Scientist: The target is a DUF6471 domain-containing protein from Sphingomonadaceae: MADTEWEAKVKGLLKAELKRRNVSYAQLVEKLAAVGVVDSEPNIRNKLSRGKFTAVFLIQCLEAIGASSLRLSDG

The starting antibody Fv is: VH: QITLKESGPTLVKPTQTLTLTCTFSGFSLSNSRNGVSWIRQPPGKALEWLASIFVPDKQLNNPSLKSRLTVTKDTSKNQVVLTMTNMDPVDTATYYCARVISLFLGKLALDVWGQGTLVTVSS VL: DIQMTQSPSSLSTSVGDRVTITCRASQGIYNYLAWYQQKPGKAPKLLIYAADSLESGVASRFSGSGSGTDFTFTISSLQPEDVATYFCQQDFKFPWTFGQGTKLEIK

Structure prediction before any mutation:
């Protein structure tokens, strides 16, 4: 499986969690700030477009939006 | 024991800039679990969130105030400063600062409030 | 913005009575809901956070419940010192917003 397919999977998982919670990228910046994480809407848009963000960034996002789990197969 | 206290002018003329200082003790803004929020309450009316400041120096402002607000912090002095430009009589309110504590999974609480300071905007 | 609507606007009842106040969010906020007590001339005091969690040092007669859009605050047995205005507040999305308040009085 090519790297681009893995990148598409990970960004799809994070986008789905944001959509389930009705959290926009602008709101994600605010939620991240409240847990001590600096980012910007352009940077978040770029990360989610490419799917090349770190696992640390993924965990930070999940914590900030209140997601206690991530379903890999709930596609 | 956590305490916060608001200080600054109690009477401001229309168009002037208001500067309020929140001095706190018993917690630190170097700890990413803490933030400070400014909230106001016009006489007899509901509370309105104005702004919060967190580690790492990210301020979040109520968009309804159209960038009239600036919040800065001095972690070494345990102070947070609110600056509000172009004051108007409708801005007459009691102004509070409060600690925001970051809880599990992004939940937050305004768990300790200052006593508040009434700011009257009148010519 | 998420609008918070409380009911009733005011309530007058007797010492020892069960008091129920409701709060409705204009969109789902999961359990990101707090309740505050404000006595005349005083700052608000946090009573309940995360919809149903009692703040340390708060009397056990106070409780909260609900999730999503509909929330309830209860005083199991009203005491004279509970005369105050009670506010709900959502912390799910910025800007944080408060309910208009419920003024509680004793007959």
């Amino acid at each position: 499986m090519a790297d681009t397919e893995w990148e598409a999977k990970v960004k799809g998982l994070l986008k789905a969690e944001l959509k389930r919670r009705n959290v926009s990228y602008a709101q994600l910046v605010e939620k991240l700030a409240a847990v001590g994480v600096v980012d910007s809407e352009p940077n978040i848009r770029n990360k989610l477009s490419r799917g090349k963000f770190t696992a640390v960034f993924l965990i930070q996002c999940l914590e900030a939006i209140g997601a206690s789990s991530l379903r890999l197969s709930d596609g | 024991q956590i305490t916060l206290k608001e200080s600054g002018p109690t009477l401001v003329k229309p168009t002037q800039t208001l500067t309020l200082t929140c001095t706190f003790s018993g917690f630190s803004l170097s700890n990413s679990r803490n933030g400070v929020s400014w909230i106001r309450q016009p006489p007899g009316k509901a509370l309105e969130w104005l702004a919060s400041i967190f580690v790492p120096d990210k301020q979040l402002n109520n968009p309804s105030l159209k960038s009239r607000l600036t919040v800065t912090k001095d972690t070494s002095k345990n102070q947070v400063v609110l600056t509000m430009t172009n004051m108007d009589p409708v801005d007459t309110a009691t102004y509070y600062c409060a600690r925001v504590i970051s809880l599990f999974l992004g939940k937050l609480a305004l768990d300790v409030w200052g006593q508040g300071t009434l700011v009257t905007v009148s010519s | 913005d998420i609008q918070m609507t409380q009911s009733p606007s005011s309530l007058s009842t007797s010492v020892g009575d069960r008091v129920t106040i409701t709060c409705r969010a204009s969109q789902g906020i999961y359990n990101y809901l707090a309740w505050y007590q404000q006595k005349p001339g005083k700052a608000p005091k946090l009573l309940i956070y995360a919809a149903d969690s009692l703040e340390s040092g708060v009397a056990s007669r106070f409780s909260g419940s609900g999730s999503g859009t509909d929330f309830t605050f209860t005083i199991s047995s009203l005491q004279p010192e509970d005369v105050a205005t009670y506010f709900c507040q959502q912390d799910f999305k910025f800007p944080w917003t408060f309910g208009q308040g419920t003024k509680l009085e004793i007959k």

Colleague: Every structure and effect on binding here is a prediction, presumably a reasonable guess, and none is measured.

Scientist: Numbering sequentially along the binder's heavy (H:) and light (L:) chains, what happens with L:tyrosine 30 to leucine plus L:phenylalanine 94 to tyrosine?

Colleague: L:Tyr30 hydrogen-bonds to the backbone of target Arg20 and rests on Arg21, while L:Phe94 lies against target Glu30. The mutant ranks worse than the start. It has no reliable pose, and the two substitutions cannot be judged separately.

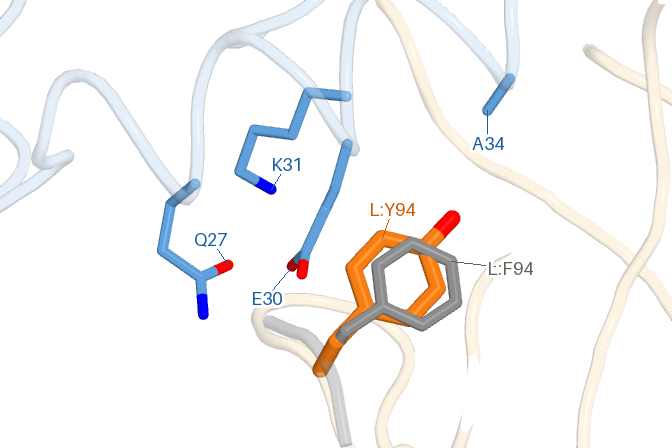
L:phenylalanine 94 to tyrosine, with the old side chain gray, the new one orange, and target Gln27, Glu30, Lys31 and Ala34 blue. These views use one predicted model apiece and draw its polar contacts as dashes; the description keeps to bonds found in a majority of the models.

Scientist: And H:leucine 105 to phenylalanine?

Colleague: This CDR-H3 leucine sits against target Gly66 and Ser68, and its backbone hydrogen-bonds to target Glu63. Computed binding goes down. The new placement is uncertain, but a rigid ring may be too bulky beside this target loop.

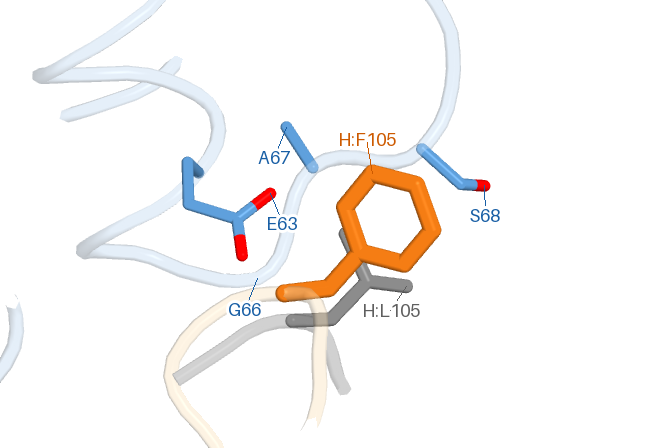
H:leucine 105 to phenylalanine, beside target Glu63, Gly66, Ala67 and Ser68.

Scientist: What about H:serine 32 to leucine?

Colleague: The serine, in CDR-H1, only grazes target Gly36. The substitution is predicted to be harmless but no improvement, so it is not kept. Leucine also just grazes that glycine, probably burying little extra surface. Nearby, H:Pro56 picks up target Ala33, and H:Lys58 shifts from target Ala33 to Val29.

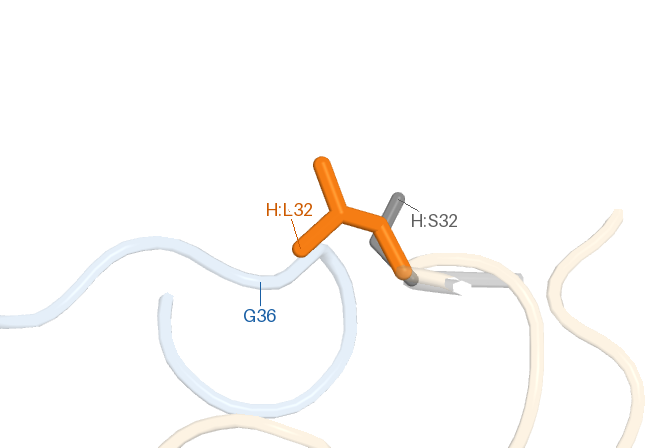
H:serine 32 to leucine, near target Gly36.

Scientist: How does L:lysine 93 to threonine fare?

Colleague: In CDR-L3, the lysine hydrogen-bonds to the backbone of target Asn22 and lies along Gln27. Threonine comes out behind. Its contacts are unclear, though a short side chain that branches near the backbone may reach target Gln27 poorly.

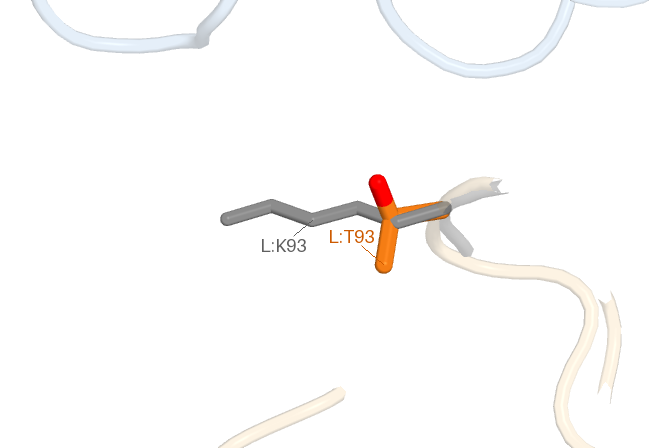
L:lysine 93 to threonine, with the old binder overlaid on the new pose and no target residue near enough to draw.

Scientist: Take H:phenylalanine 54 to tyrosine with H:proline 56 to tryptophan.

Colleague: Both are in CDR-H2, where the phenylalanine covers target Ala33 and Ala34 and the proline meets target Val38. Computed binding goes down sharply, and no dependable pose emerges. This nonpolar patch may lack room for an added hydroxyl, a large indole ring, or both.

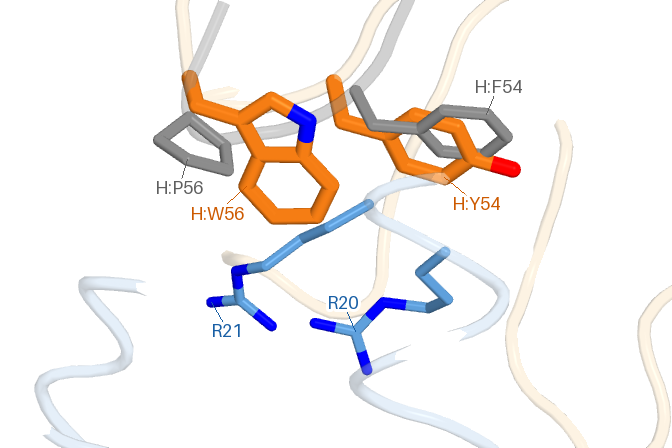
H:phenylalanine 54 to tyrosine and H:proline 56 to tryptophan, with the old binder overlaid on the new pose near target Arg20 and Arg21.

Scientist: What of H:lysine 58 to leucine together with L:lysine 93 to leucine?

Colleague: H:Lys58 leans on target Ala33, and L:Lys93 reaches target Asn22 and Gln27. The pair ranks worse, so the start remains the running best. Two positive charges disappear at once, and without a trustworthy pose this mutant alone cannot show which substitution matters.

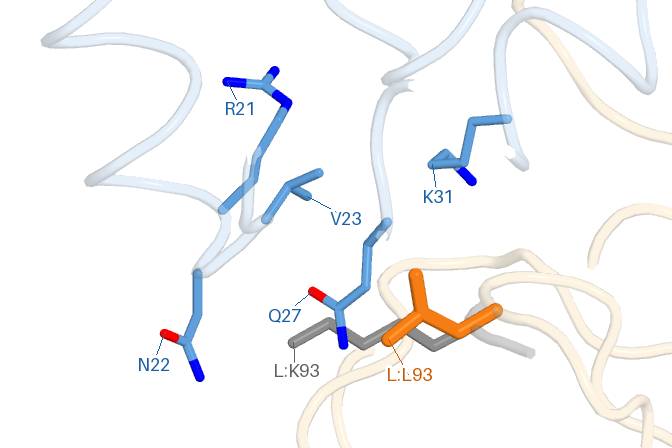
L:lysine 93 to leucine, among target Arg21, Asn22, Val23, Gln27 and Lys31.

Scientist: And H:leucine 60 to glycine with H:serine 102 to tyrosine?

Colleague: The CDR-H2 leucine presses on target Glu30, and the CDR-H3 serine brushes target Ala34 and Val35. This mutant comes out far behind. Its placement is unresolved, but glycine may remove useful packing, tyrosine may crowd the target helix, or both.

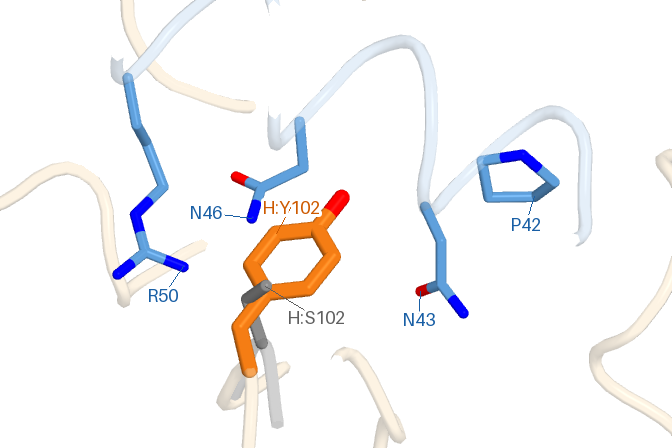
H:serine 102 to tyrosine, with the old binder overlaid on the new pose near target Pro42, Asn43, Asn46 and Arg50.

Scientist: What does H:valine 55 to glycine do?

Colleague: This CDR-H2 valine lightly touches target Ala33 and Gly36. Computed binding stays about level, and valine is retained. Glycine makes no steady contact, while H:Ser102 gains a hydrogen bond to the backbone of target Ala34. The small loss and gain may offset each other.

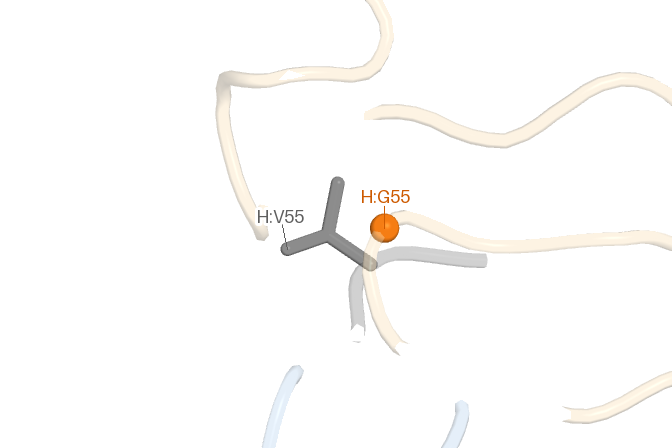
H:valine 55 to glycine, with no target residue near enough to draw.

Scientist: How about H:phenylalanine 54 to valine?

Colleague: That replaces the ring lying over target Ala33 and Ala34, and it is predicted to be harmful. The pose is uncertain. Alanines leave a shallow, nonpolar face on a helix, which a broad ring probably covers better than valine can.

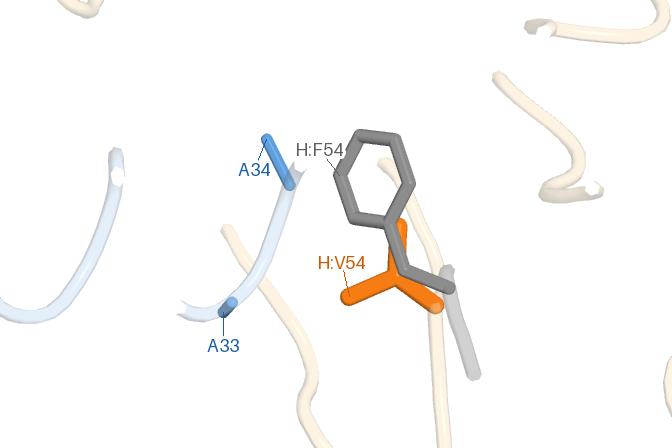
H:phenylalanine 54 to valine, beside target Ala33 and Ala34.

Scientist: And L:lysine 93 to leucine by itself?

Colleague: Again, the lysine bonds to the backbone of target Asn22 and contacts Gln27. Leucine ranks better, giving a new running best. It loses the hydrogen bond but stays against target Gln27, so nonpolar packing with enough reach seems to matter more. This also points to the H:Lys58 substitution as the problem in the earlier leucine pair.

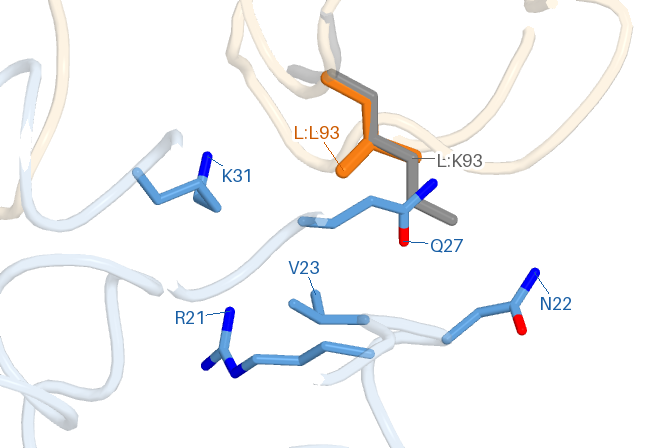
L:lysine 93 to leucine, with target Arg21, Asn22, Val23, Gln27 and Lys31.

Scientist: With L:Leu93 carried forward, what about H:leucine 105 to glycine plus L:tyrosine 30 to asparagine?

Colleague: H:Leu105 contacts target Glu63, Gly66 and Ser68, while the CDR-L1 tyrosine engages target Arg20 and Arg21. The mutant comes out behind the running best. Glycine keeps the backbone bond to target Glu63 but loses the loop packing, and asparagine finds no steady partner. Either loss could contribute.

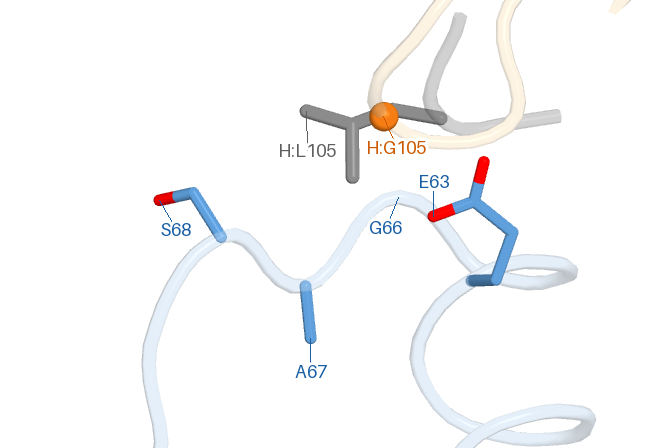
H:leucine 105 to glycine, beside target Glu63, Gly66, Ala67 and Ser68.

Scientist: What happens with H:phenylalanine 54 to valine and L:leucine 93 to glutamate?

Colleague: The ring covers target Ala33 and Ala34, and the leucine rests on target Gln27. Computed binding goes down steeply, with no reliable pose. Valine alone is already unfavorable in the starting design. The larger drop hints that a negative charge at L:93 adds a penalty, though glutamate is not tested separately.

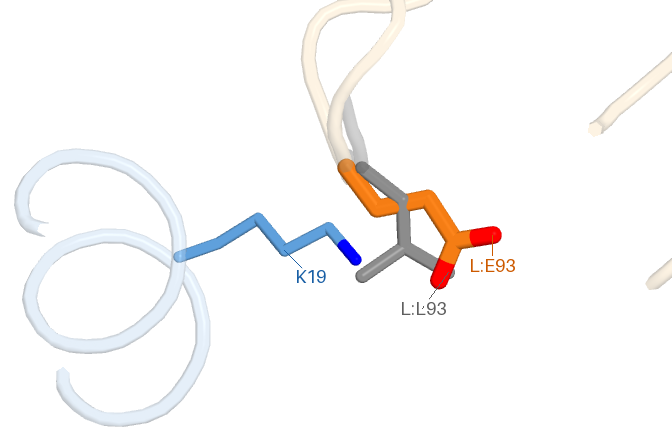
L:leucine 93 to glutamate, with the old binder overlaid on the new pose near target Lys19.

Scientist: Consider H:proline 56 to glycine with L:tyrosine 30 to aspartate.

Colleague: The proline sits on target Val38, and the tyrosine bonds to the backbone of target Arg20 and leans on Arg21. The pair comes out ahead, and both join the running best. Glycine only skims target Val38 and aspartate has no steady contact, but H:Val55 now settles against target Gly36, and H:Lys58 against target Val29. A more flexible CDR-H2 may seat better, or aspartate may attract the target arginines from a distance. Neither substitution can take sole credit.

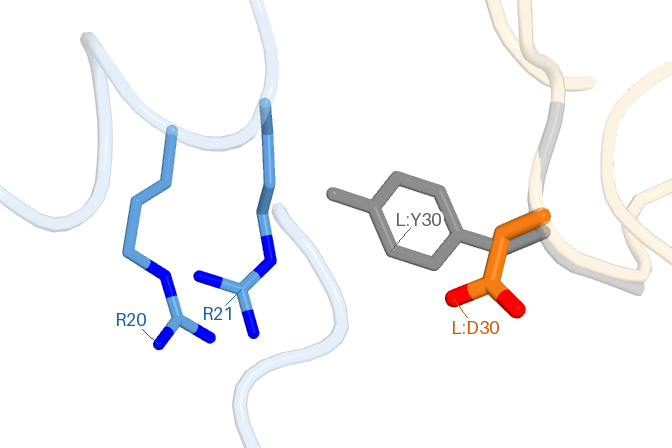
L:tyrosine 30 to aspartate, near target Arg20 and Arg21.

Scientist: And H:leucine 105 to arginine with L:phenylalanine 92 to lysine?

Colleague: The leucine still meets target Glu63, Gly66 and Ser68. The CDR-L3 phenylalanine lies against target Arg21, and its backbone bonds to target Lys31. The combination is predicted to be harmful and is dropped. H:Arg105 preserves the leucine's contacts. L:Lys92 keeps the backbone bond but trades ring packing for a hydrogen bond to the backbone of target Arg21, and H:Val55 loses its packing against target Gly36. Lost packing, or added positive charge near the target's basic residues, may be responsible.

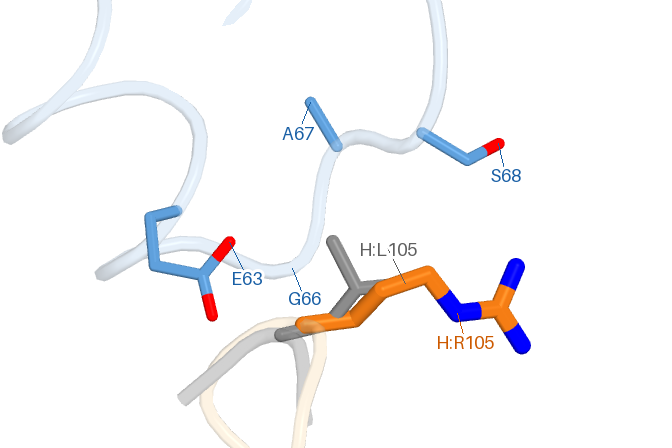
H:leucine 105 to arginine, beside target Glu63, Gly66, Ala67 and Ser68.

Scientist: What about H:serine 102 to alanine with L:tyrosine 32 to phenylalanine?

Colleague: The serine just brushes target Val35, and the CDR-L1 tyrosine makes glancing contact with target Lys31, Ile65 and Gly66. Computed binding goes up greatly, and both substitutions are kept. Alanine has no steady contact, but L:Phe32 nestles against target Ile65 and Gly66, and L:Phe92 gains target Val23. Each substitution removes a hydroxyl, which may lower the cost of shedding water and allow closer packing. Their separate shares are unknown.

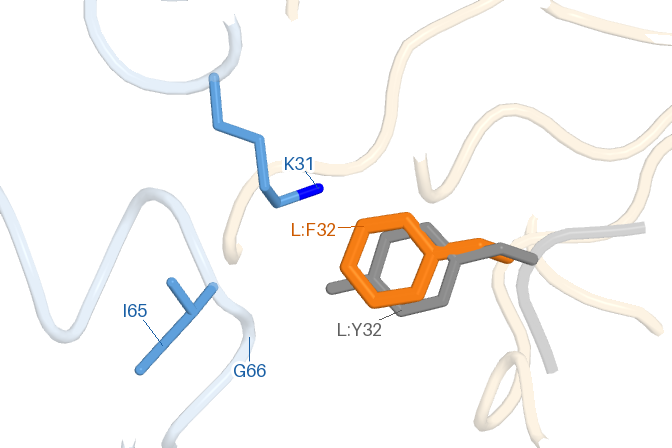
L:tyrosine 32 to phenylalanine, beside target Lys31, Ile65 and Gly66.

Scientist: Which design is best overall?

Colleague: The one carrying H:Gly56, H:Ala102, L:Asp30, L:Phe32 and L:Leu93. It ranks far better than the start and has a confidently predicted interface: VH: QITLKESGPTLVKPTQTLTLTCTFSGFSLSNSRNGVSWIRQPPGKALEWLASIFVGDKQLNNPSLKSRLTVTKDTSKNQVVLTMTNMDPVDTATYYCARVIALFLGKLALDVWGQGTLVTVSS VL: DIQMTQSPSSLSTSVGDRVTITCRASQGIDNFLAWYQQKPGKAPKLLIYAADSLESGVASRFSGSGSGTDFTFTISSLQPEDVATYFCQQDFLFPWTFGQGTKLEIK

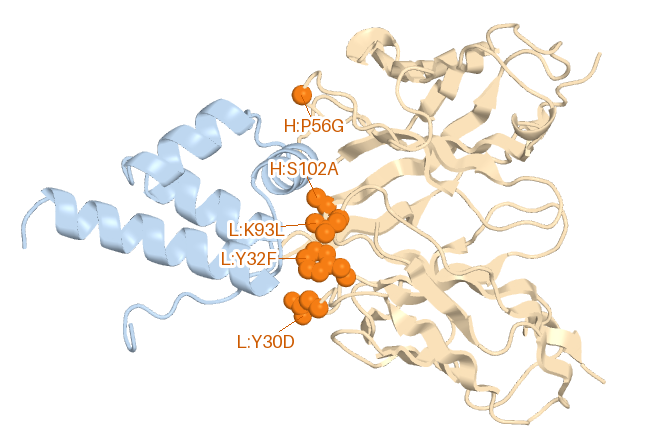
The whole final complex, with the target pale blue, the binder pale orange, and side chains that differ from the start as orange spheres.

Scientist: So what does this target want from a binder?

Colleague: The predictions favor nonpolar side chains fitted against its helices and neighboring loops. On the heavy chain, that means H:Phe54 over target Ala33 and Ala34, H:Val55 at target Gly36, H:Leu60 at target Glu30, and H:Leu105 along target Gly66 and Ser68. The backbones of H:Leu105 and H:Gly106 hydrogen-bond to target Glu63.

On the light chain, they favor L:Leu93 against target Gln27, with aromatic rings nearby. L:Phe32 covers target Ile65 and Gly66, L:Phe94 covers target Glu30 and Ala34, and L:Phe92 meets target Arg21, Val23 and Lys31. Small residues at H:56 and H:102 and aspartate at L:30 fit the best design, though each is tested only in a pair, as is L:Phe32.

The predictions argue against valine at H:54, phenylalanine at H:105, threonine at L:93 and probably leucine at H:58. Paired substitutions also cast doubt on large rings at H:56 and H:102, glycine at H:60 and H:105, and new charges at H:105, L:92 and L:93. The side-chain hydrogen bonds to target Arg20 and Asn22 appear dispensable, so close packing looks like the better priority for predicted binding.